Scientist: The target is the transcription antitermination protein NusB from Neisseriaceae: MKTPRRRAREFAVQALYQAALNQAGAPETAKNIRESQDFAKADDALFTALFFGAANKQSEYMQIIRPLLDRDEKDVNPVERAVLLMACHELSAMPETPYPVIINEAIEVTKTFGGTDSHKFINGILDKLAAQLRPNDPKRS

The starting antibody Fv, numbered sequentially along each chain, is: VH: QITLKESGPTLVKPTQTLTLTCTVSGFSLTVNMVHWIRQPPGKALEWLGVILQAGFKNYNAAFMSRLTITKDNSKNQVVLTMNNMDPVDTATYYCARSKLLQNRLDYWGQGTLVTVSS VL: DIQMTQSPSSLSASVGDRVTITCKASQDIDDDVAWYQQKPGKAPKLLIYDADTRYTGVPDRFSGSGYGTDFTFTISSLQPEDIATYFCQQTKELPLTFGQGTKLEIK

Modelled complex:
């Protein structure tokens, strides 16, 4: 079964995308997401931590992400941008989740919503980001 | 009442460009997405693509070289353009709605049959 | 691309019968399946998503199940108004892909 935590990450990407599209505040966007029929199956605490954490520090995270991009920031797909922000926040602020899990979850969400090769782009960026933000974490097996 | 309606030509000659318009009512394109899907006679539905914001689109790779989807939020319209039509492109064309970044399609138009023949 | 293989292609049943339609995905798609009803001359309607969740307003006689690659759609007691074509769709990843459909008729 798709886990409540996987669902929370999907909803966090949807919320980040929706907030950027509509230039809407995070509380309003979260309310709209939580009112959906299927939100009850998601981990609300994880959704809240990921969405508000990424939304509140977008500029800081983009400063970290931007040097790692292989293209101009304006050419990054909005779905890819939302995934990068969510993963950057989780890598930065939530050490209880191992970085290989963060990267794998981000790749899976990217496959669901992104373009044909978006997951490869995401994987390349997040490998570099994890090396920078998690240098002392246990290495992948 | 949520509705989607496809409009445009029903007969197109080979090599011509098809333009179809999906006119929507009862929902906003700022919190919903519109996808284009087609069904060739006797075959399964084929997803063509969906438009994102700011010029970004996700297209089915099989069609992306000749497919353009645009939207006009003020007119409640999503427009499909497909170049270099061929008789194999004869199909019923649908537009359908999803919530932002959902892959299930909760409302569909009734579809419009487009025939490509000399 | 993920292929969805639907069976049977057509089905005839009596009012009150239990009807079962299956879809098989070419790879593991978790529970990421939707089911649609399309009555003749009308737009498709979403019935089931996430393999087993009924869309708002869908009668209880419609249900779905499955995980991984094998999915089942069931009408517990067929009604006259259920004459339609039914098709599955994977919602796991783009491009979205569909089963070819099952035409359901009532005797």
């Amino acid at each position: 079964m798709k886990t409540p935590r996987r669902r929370a990450r999907e909803f966090a990407v949807q919320a980040l995308y929706q907030a950027a599209l509509n230039q809407a505040g995070a509380p309003e966007t979260a309310k709209n997401i939580r009112e959906s029929q299927d939100f009850a199956k998601a981990d609300d605490a994880l959704f809240t931590a990921l969405f508000f954490g990424a939304a509140n520090k977008q500029s800081e995270y983009m400063q970290i992400i931007r040097p790692l991009l292989d293209r101009d920031e304006k050419d990054v797909n909005p779905v890819e941008r939302a995934v990068l922000l969510m993963a950057c926040h989780e890598l930065s602020a939530m050490p209880e989740t191992p970085y290989p899990v963060i990267i794998n979850e981000a790749i899976e969400v990217t496959k669901t919503f992104g373009g044909t090769d978006s997951h490869k782009f995401i994987n390349g960026i997040l490998d570099k980001l994890a090396a920078q933000l998690r240098p002392n974490d246990p290495k992948r097996s | 009442q949520i509705t989607l309606k496809e409009s445009g030509p029903t007969l197109v000659k080979p090599t011509q460009t098809l333009t179809l318009t999906c006119t929507v009512s009862g929902f906003s394109l700022t919190v919903n997405m519109v996808h284009w899907i087609r069904q060739p006679p006797g075959k399964a539905l084929e997803w063509l693509g969906v438009i994102l914001q700011a010029g970004f689109k996700n297209y089915n790779a099989a069609f992306m070289s000749r497919l353009t989807i645009t939207k006009d939020n003020s007119k409640n319209q999503v427009v499909l353009t497909m170049n270099n039509m061929d008789p194999v492109d004869t199909a019923t064309y649908y537009c359908a709605r999803s919530k932002l970044l959902q892959n299930r399609l909760d409302y569909w138009g009734q579809g419009t049959l487009v025939t490509v023949s000399s | 691309d993920i292929q969805m293989t639907q069976s049977p292609s057509s089905l005839s049943a009596s009012v009150g019968d239990r009807v079962t339609i299956t879809c098989k995905a070419s790879q593991d798609i978790d529970d990421d399946v939707a089911w649609y009803q399309q009555k003749p001359g009308k737009a498709p309607k979403l019935l089931i998503y996430d393999a087993d969740t009924r869309y708002t307003g869908v009668p209880d006689r419609f249900s779905g199940s499955g995980y991984g690659t094998d999915f089942t759609f069931t009408i517990s007691s067929l009604q006259p108004e259920d004459i339609a074509t039914y098709f599955c769709q994977q919602t796991k990843e783009l491009p979205l892909t569909f089963g070819q459909g099952t035409k359901l008729e009532i005797k």

Colleague: All the structures and binding effects here are computed, and none is measured.

Scientist: The first candidate combines VH L100S and VL T53M. VH L100 rests against target Y17, Q18 and L21, while VL T53 hydrogen-bonds to target K41. What happens?

Colleague: The pair is predicted to be harmless, without a gain, so the parent sequence stays. The serine only grazes the target, and the methionine lies against target Q37. Elsewhere, hydrogen bonds to target Q14, N22 and F113 disappear, but VH Q53 engages target Y17, which may compensate.

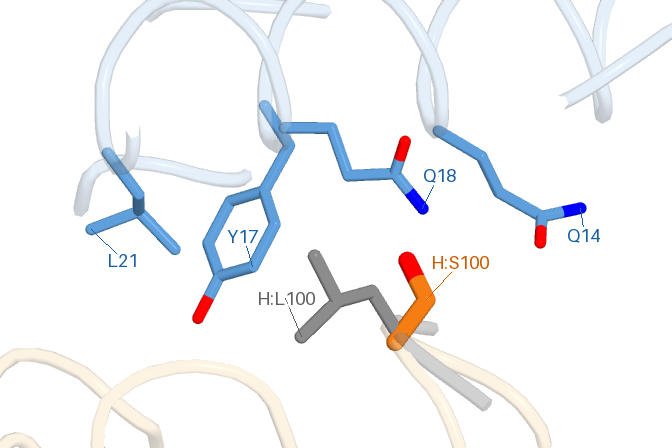
VH L100S is shown with the old side chain in gray, the new one in orange, and target Q14, Y17, Q18 and L21 in blue. Each close-up shows one of several predicted models, with close polar atoms joined by dashes; only those that persist from model to model count as bonds in the text.

Scientist: What about VH L100F at that same leucine, with VL D32P replacing an aspartate that pairs with target K2?

Colleague: That scores far below the parent sequence. No reliable bound arrangement emerges, so contacts cannot explain it. The ring might crowd the site, or proline might distort its loop while removing a salt bridge.

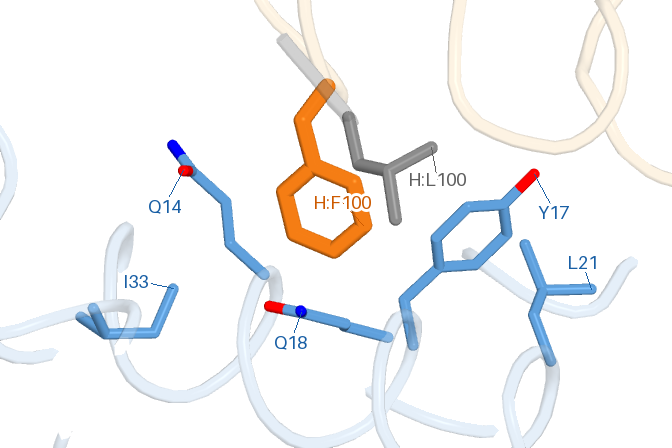
VH L100F is shown with target Q14, Y17, Q18 and L21.

Scientist: VH Q53 leans on target L21, and VH N103 hydrogen-bonds to the backbone of target T112. How do VH Q53W and N103Y fare together?

Colleague: They are predicted to weaken binding greatly, and the antibody's placement becomes uncertain. Either aromatic could be too bulky, but their effects cannot be separated.

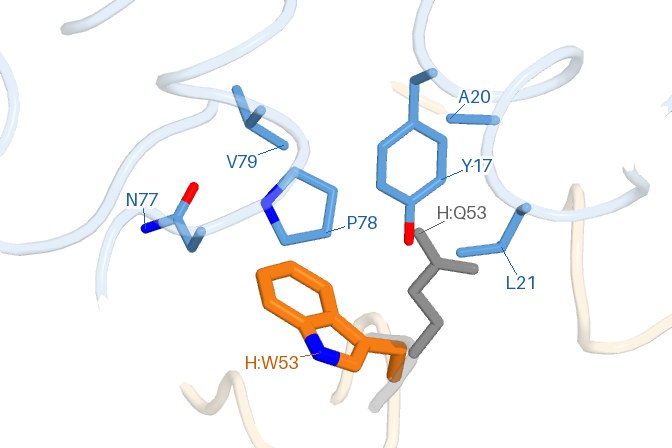
VH Q53W appears beside target Y17, L21 and N77 to V79.

Scientist: VH F56 lies along target D75, V76, N77 and P78. What does VH F56Y do?

Colleague: It underperforms in silico and is dropped. Tyrosine keeps contact with target N77 and P78 and hydrogen-bonds to the backbone of target K74 and V76. In this setting, those bonds may not repay the lost packing and the cost of taking a hydroxyl out of water.

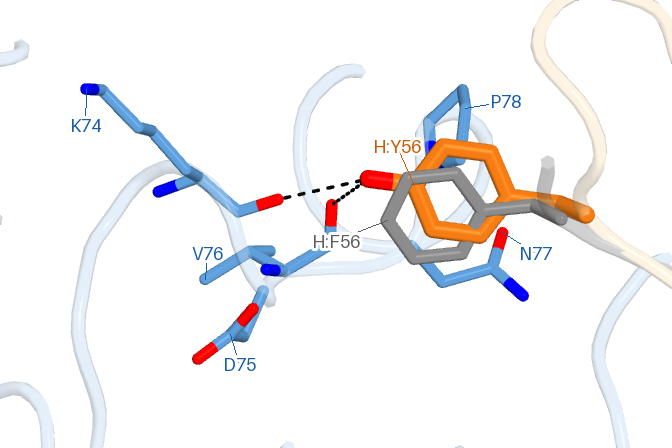
VH F56Y is drawn with target K74 to P78.

Scientist: And VL T53M alone, replacing the threonine that bonds to target K41?

Colleague: It scores level with the parent sequence and is not kept. Methionine spreads over target Q37, D38 and K41, VL D31 pairs with target K41, and VL T56 loses its bond to target Q37. The gains and losses seem to cancel.

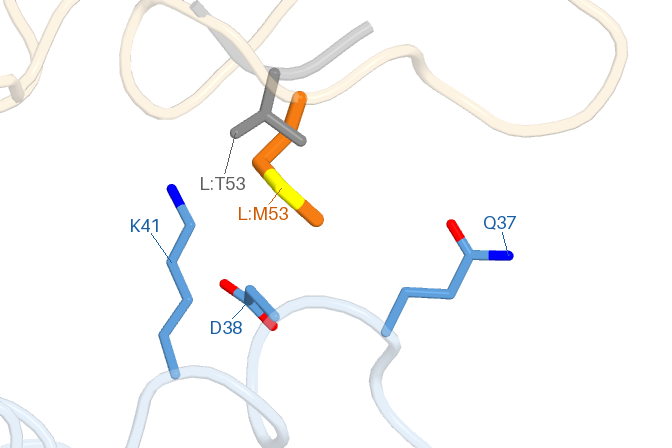
VL T53M is shown near target Q37, D38 and K41.

Scientist: Next come VH Q53V and L101W. The glutamine touches target L21. The leucine sits among target Q14, Y17, V79 and F113, with its backbone bonded to that Q14.

Colleague: The pair is predicted to be very harmful, and there is no trustworthy complex to inspect. Tryptophan may overfill a site that suits leucine, though losing the glutamine could also matter.

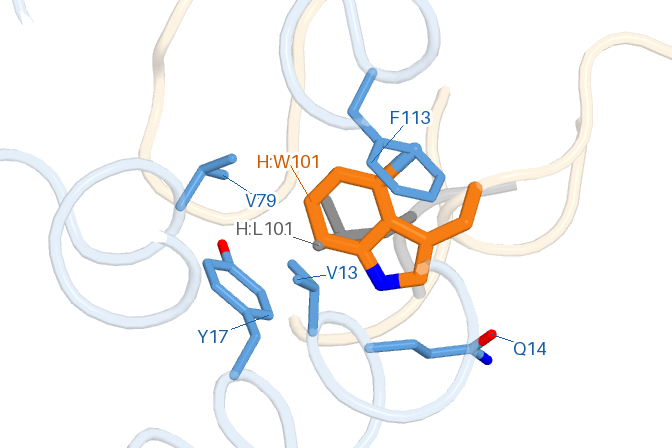
VH L101W appears among target V13, Q14, Y17, V79 and F113.

Scientist: VL L94, in CDR-L3, only brushes target K111 through G114. What about VL L94K?

Colleague: It is predicted to strengthen binding, and this candidate becomes the parent sequence. Lysine hydrogen-bonds to the backbone of target T112, at a helix end where exposed carbonyls plausibly welcome a positive charge. That apparently outweighs the loss of hydrogen bonds from VH T30 and N58, and of VH F56's contact with target D75.

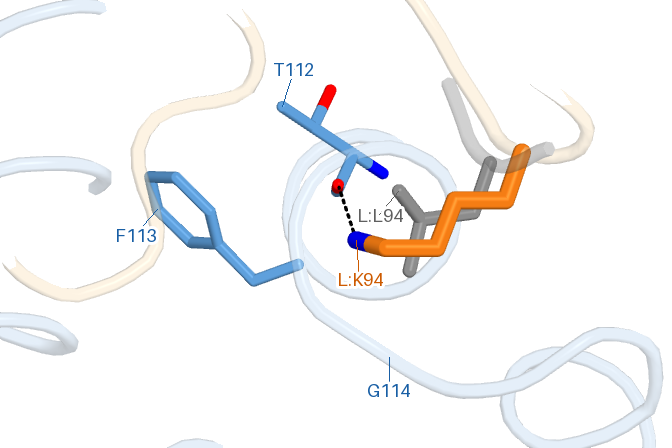
VL L94K is drawn beside target T112, F113 and G114.

Scientist: VH F56 now rests on target N77 and P78. What if VH F56G removes the side chain?

Colleague: The candidate scores below the parent sequence. Glycine makes no lasting contact with the target, which suggests that the ring supplies useful packing.

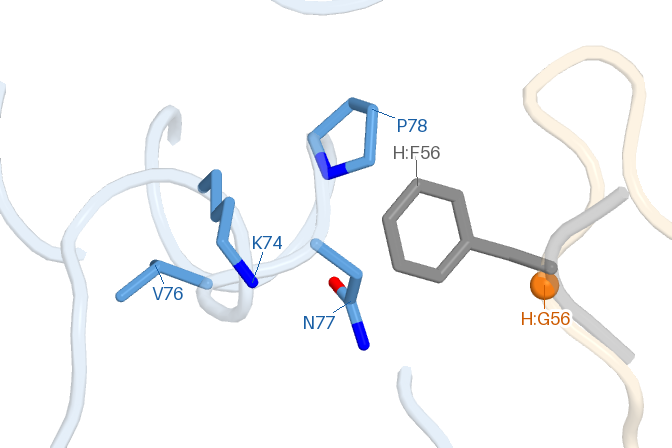
VH F56G is shown with target K74, V76, N77 and P78.

Scientist: Suppose that ring gains a hydroxyl through VH F56Y, while VH T30G replaces a threonine that just reaches target L21.

Colleague: Together they are predicted to destabilize the complex. Tyrosine stays on target N77 and P78 and bonds to the backbone of target G115. The glycine skims target L21 and N22, and VH V31 meets target Q18. These contacts do not explain the decline.

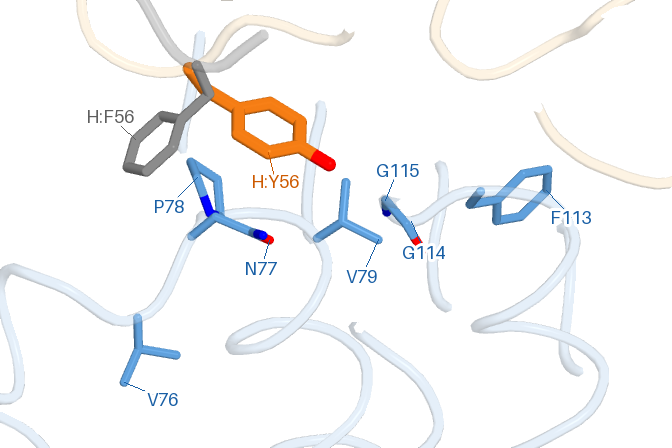
VH F56Y appears with target V76 to V79 and F113 to G115.

Scientist: In this parent sequence, VH L100 contacts target Q14, Y17 and Q18. How does VH L100S do alone?

Colleague: It is predicted to be harmless but no help, so it is not adopted. Serine hydrogen-bonds to target Q18 and VH N58 meets target G115, while some VL contacts with target R7, D38 and K41 vanish. A polar bond may stand in for leucine's packing beside these glutamines.

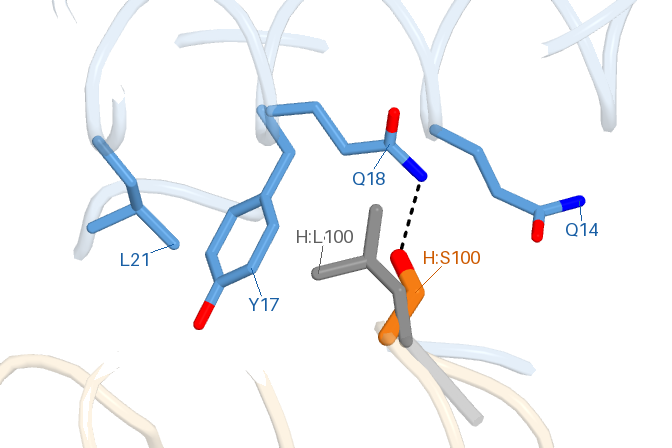
VH L100S is drawn against target Q14, Y17, Q18 and L21.

Scientist: Consider VL D32M with VL K92H. The aspartate pairs with target K2 but sits near target E10. The lysine pairs with target E108, sits near target R6, and bonds through its backbone to target T112.

Colleague: Predicted binding is about unchanged, and the parent sequence stands. Methionine lies against target K2 and T112, while histidine hydrogen-bonds to target E108 and retains the backbone bond. VL D52 also loses its salt bridge to target K41. Relief from like-charge repulsion may balance the lost attractions.

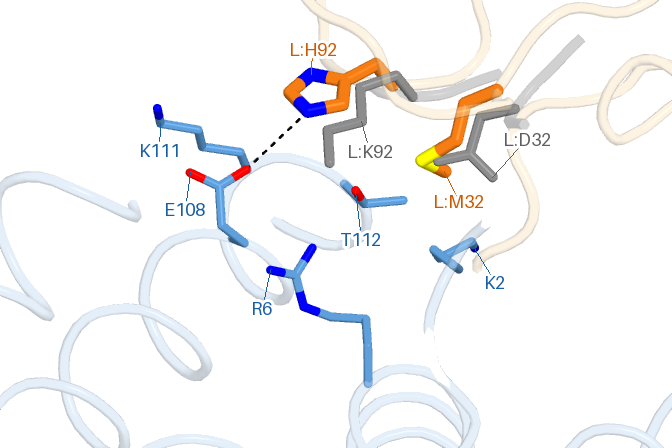
VL K92H and D32M are shown with target K2, R6, E108, K111 and T112.

Scientist: What about VH F56N, putting an amide where the ring meets target N77 and P78?

Colleague: That mutation is predicted to be harmful. Asparagine hardly reaches either residue. As with glycine, the likely cost is losing a broad aromatic face against the target's proline.

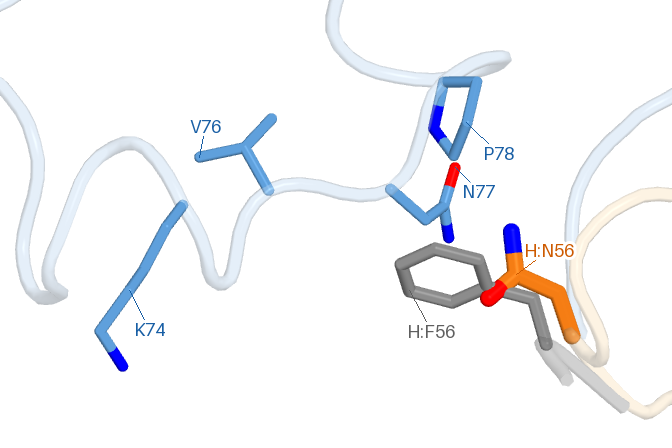
VH F56N appears near target K74, V76, N77 and P78.

Scientist: Now VH L100S comes with VH Q102R in CDR-H3. The leucine covers target Q14, Y17 and Q18, and the glutamine only grazes that Q14.

Colleague: This candidate outperforms the parent sequence in silico, and both mutations carry forward. Serine makes little contact, but arginine forms salt bridges with target E10 and D38 and lies against target F11 and F113, despite the positive target K2 nearby. VH L101 and VL K94 also gain hydrogen bonds. Since the serine alone is neutral, arginine probably drives the gain, its charged tip and long stem suiting an acidic, aromatic site.

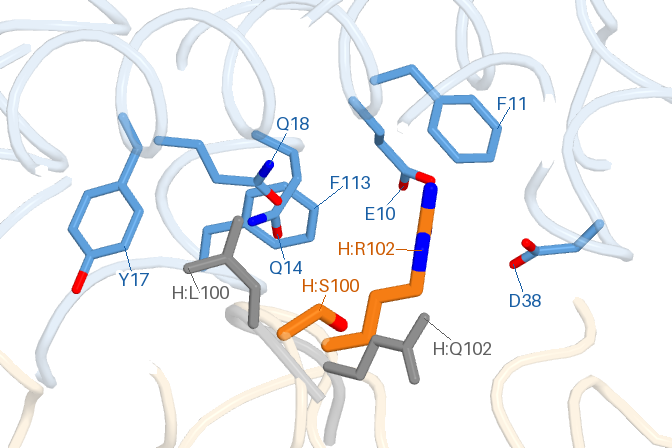
VH Q102R and L100S are drawn with target E10, F11, Q14, Y17, Q18, D38 and F113.

Scientist: VH Q53 now hydrogen-bonds to target Y17 and touches both it and target L21, while VH F56 remains on target N77 and P78. What do VH Q53D and F56Y do?

Colleague: They are predicted to stabilize the complex and join the parent sequence. Aspartate merely brushes target P78. Tyrosine settles against target N77, V79 and G114 and bonds to the backbone of target F113. VH T30 and V31 engage target L21 and Y17, respectively, while VH L101 lets go of target Q14. Tyrosine underperforms in the earlier candidates, so its value seems to depend on context. The shorter aspartate may let the loops reseat, though it is never tried alone.

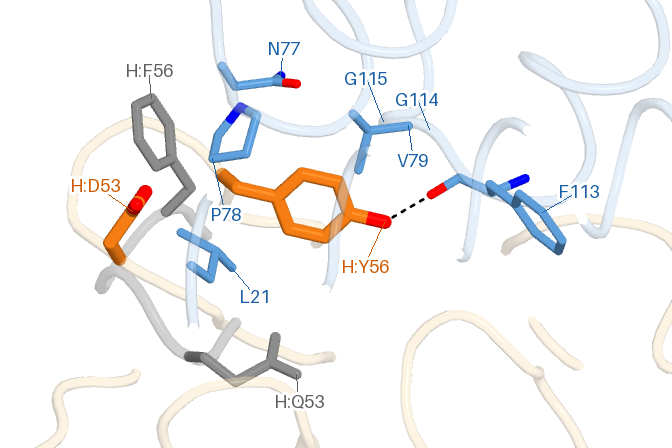
VH F56Y and Q53D are shown with target L21, N77 to V79 and F113 to G115.

Scientist: How about VH V31K with VH S100L? The valine contacts target Y17, Q18 and L21, with a backbone bond to that Y17. The serine touches target Q14 and hydrogen-bonds to target Q18.

Colleague: The pair scores below the parent sequence and is set aside. Leucine covers target Y17, Q18 and L21 again, but lysine only skims target Q18 and N22, and VH Y56 shifts its bond from target F113 to G115. Leucine and serine score alike earlier, so losing the valine's nonpolar fit is the likelier cause, although no candidate isolates it.

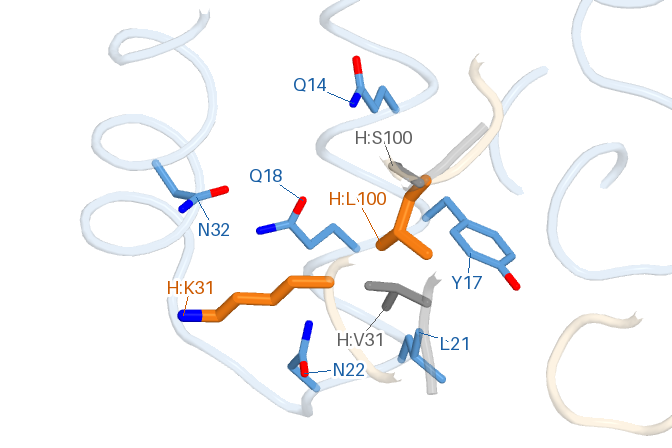
VH S100L and V31K appear with target Q14, Y17, Q18, L21 and N22.

Scientist: Which design comes out best overall?

Colleague: The one carrying VH Q53D, F56Y, L100S and Q102R with VL L94K. It scores far above the start, and its interface is predicted with confidence. Its sequence is: VH: QITLKESGPTLVKPTQTLTLTCTVSGFSLTVNMVHWIRQPPGKALEWLGVILDAGYKNYNAAFMSRLTITKDNSKNQVVLTMNNMDPVDTATYYCARSKSLRNRLDYWGQGTLVTVSS VL: DIQMTQSPSSLSASVGDRVTITCKASQDIDDDVAWYQQKPGKAPKLLIYDADTRYTGVPDRFSGSGYGTDFTFTISSLQPEDIATYFCQQTKEKPLTFGQGTKLEIK

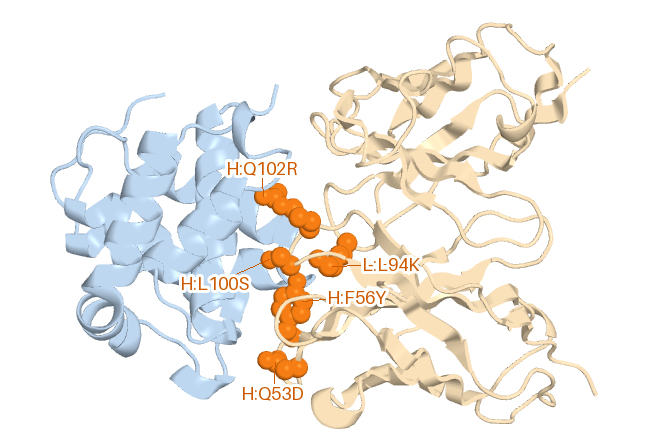
The whole final complex is shown with the target in pale blue, the binder in pale orange, and side chains that differ from the start as orange spheres.

Scientist: So what does this target want from a binder?

Colleague: The predictions favor arginine at VH 102, reaching target E10, F11 and F113, beside leucine at VH 101 against target Y17, V79 and F113. Nonpolar VH V31 and L52 cover target Y17 and L21. VH 56 prefers an aromatic ring, with tyrosine favored only in the candidate that also brings VH D53, whereas VH 100 accepts leucine or serine.

Around that core, VL D30, D31, D32 and D52 pair with target R6, R7, K2 and K41, respectively, and VH R104 pairs with target D38. Lysine is favored at VL 94, although its hydrogen bonds do not persist in the final model.

The predictions argue against small residues at VH 56. More tentatively, because these mutations come only in pairs, they disfavor lysine at VH 31, proline at VL 32, and bulky aromatics at VH 53, 100, 101 and 103.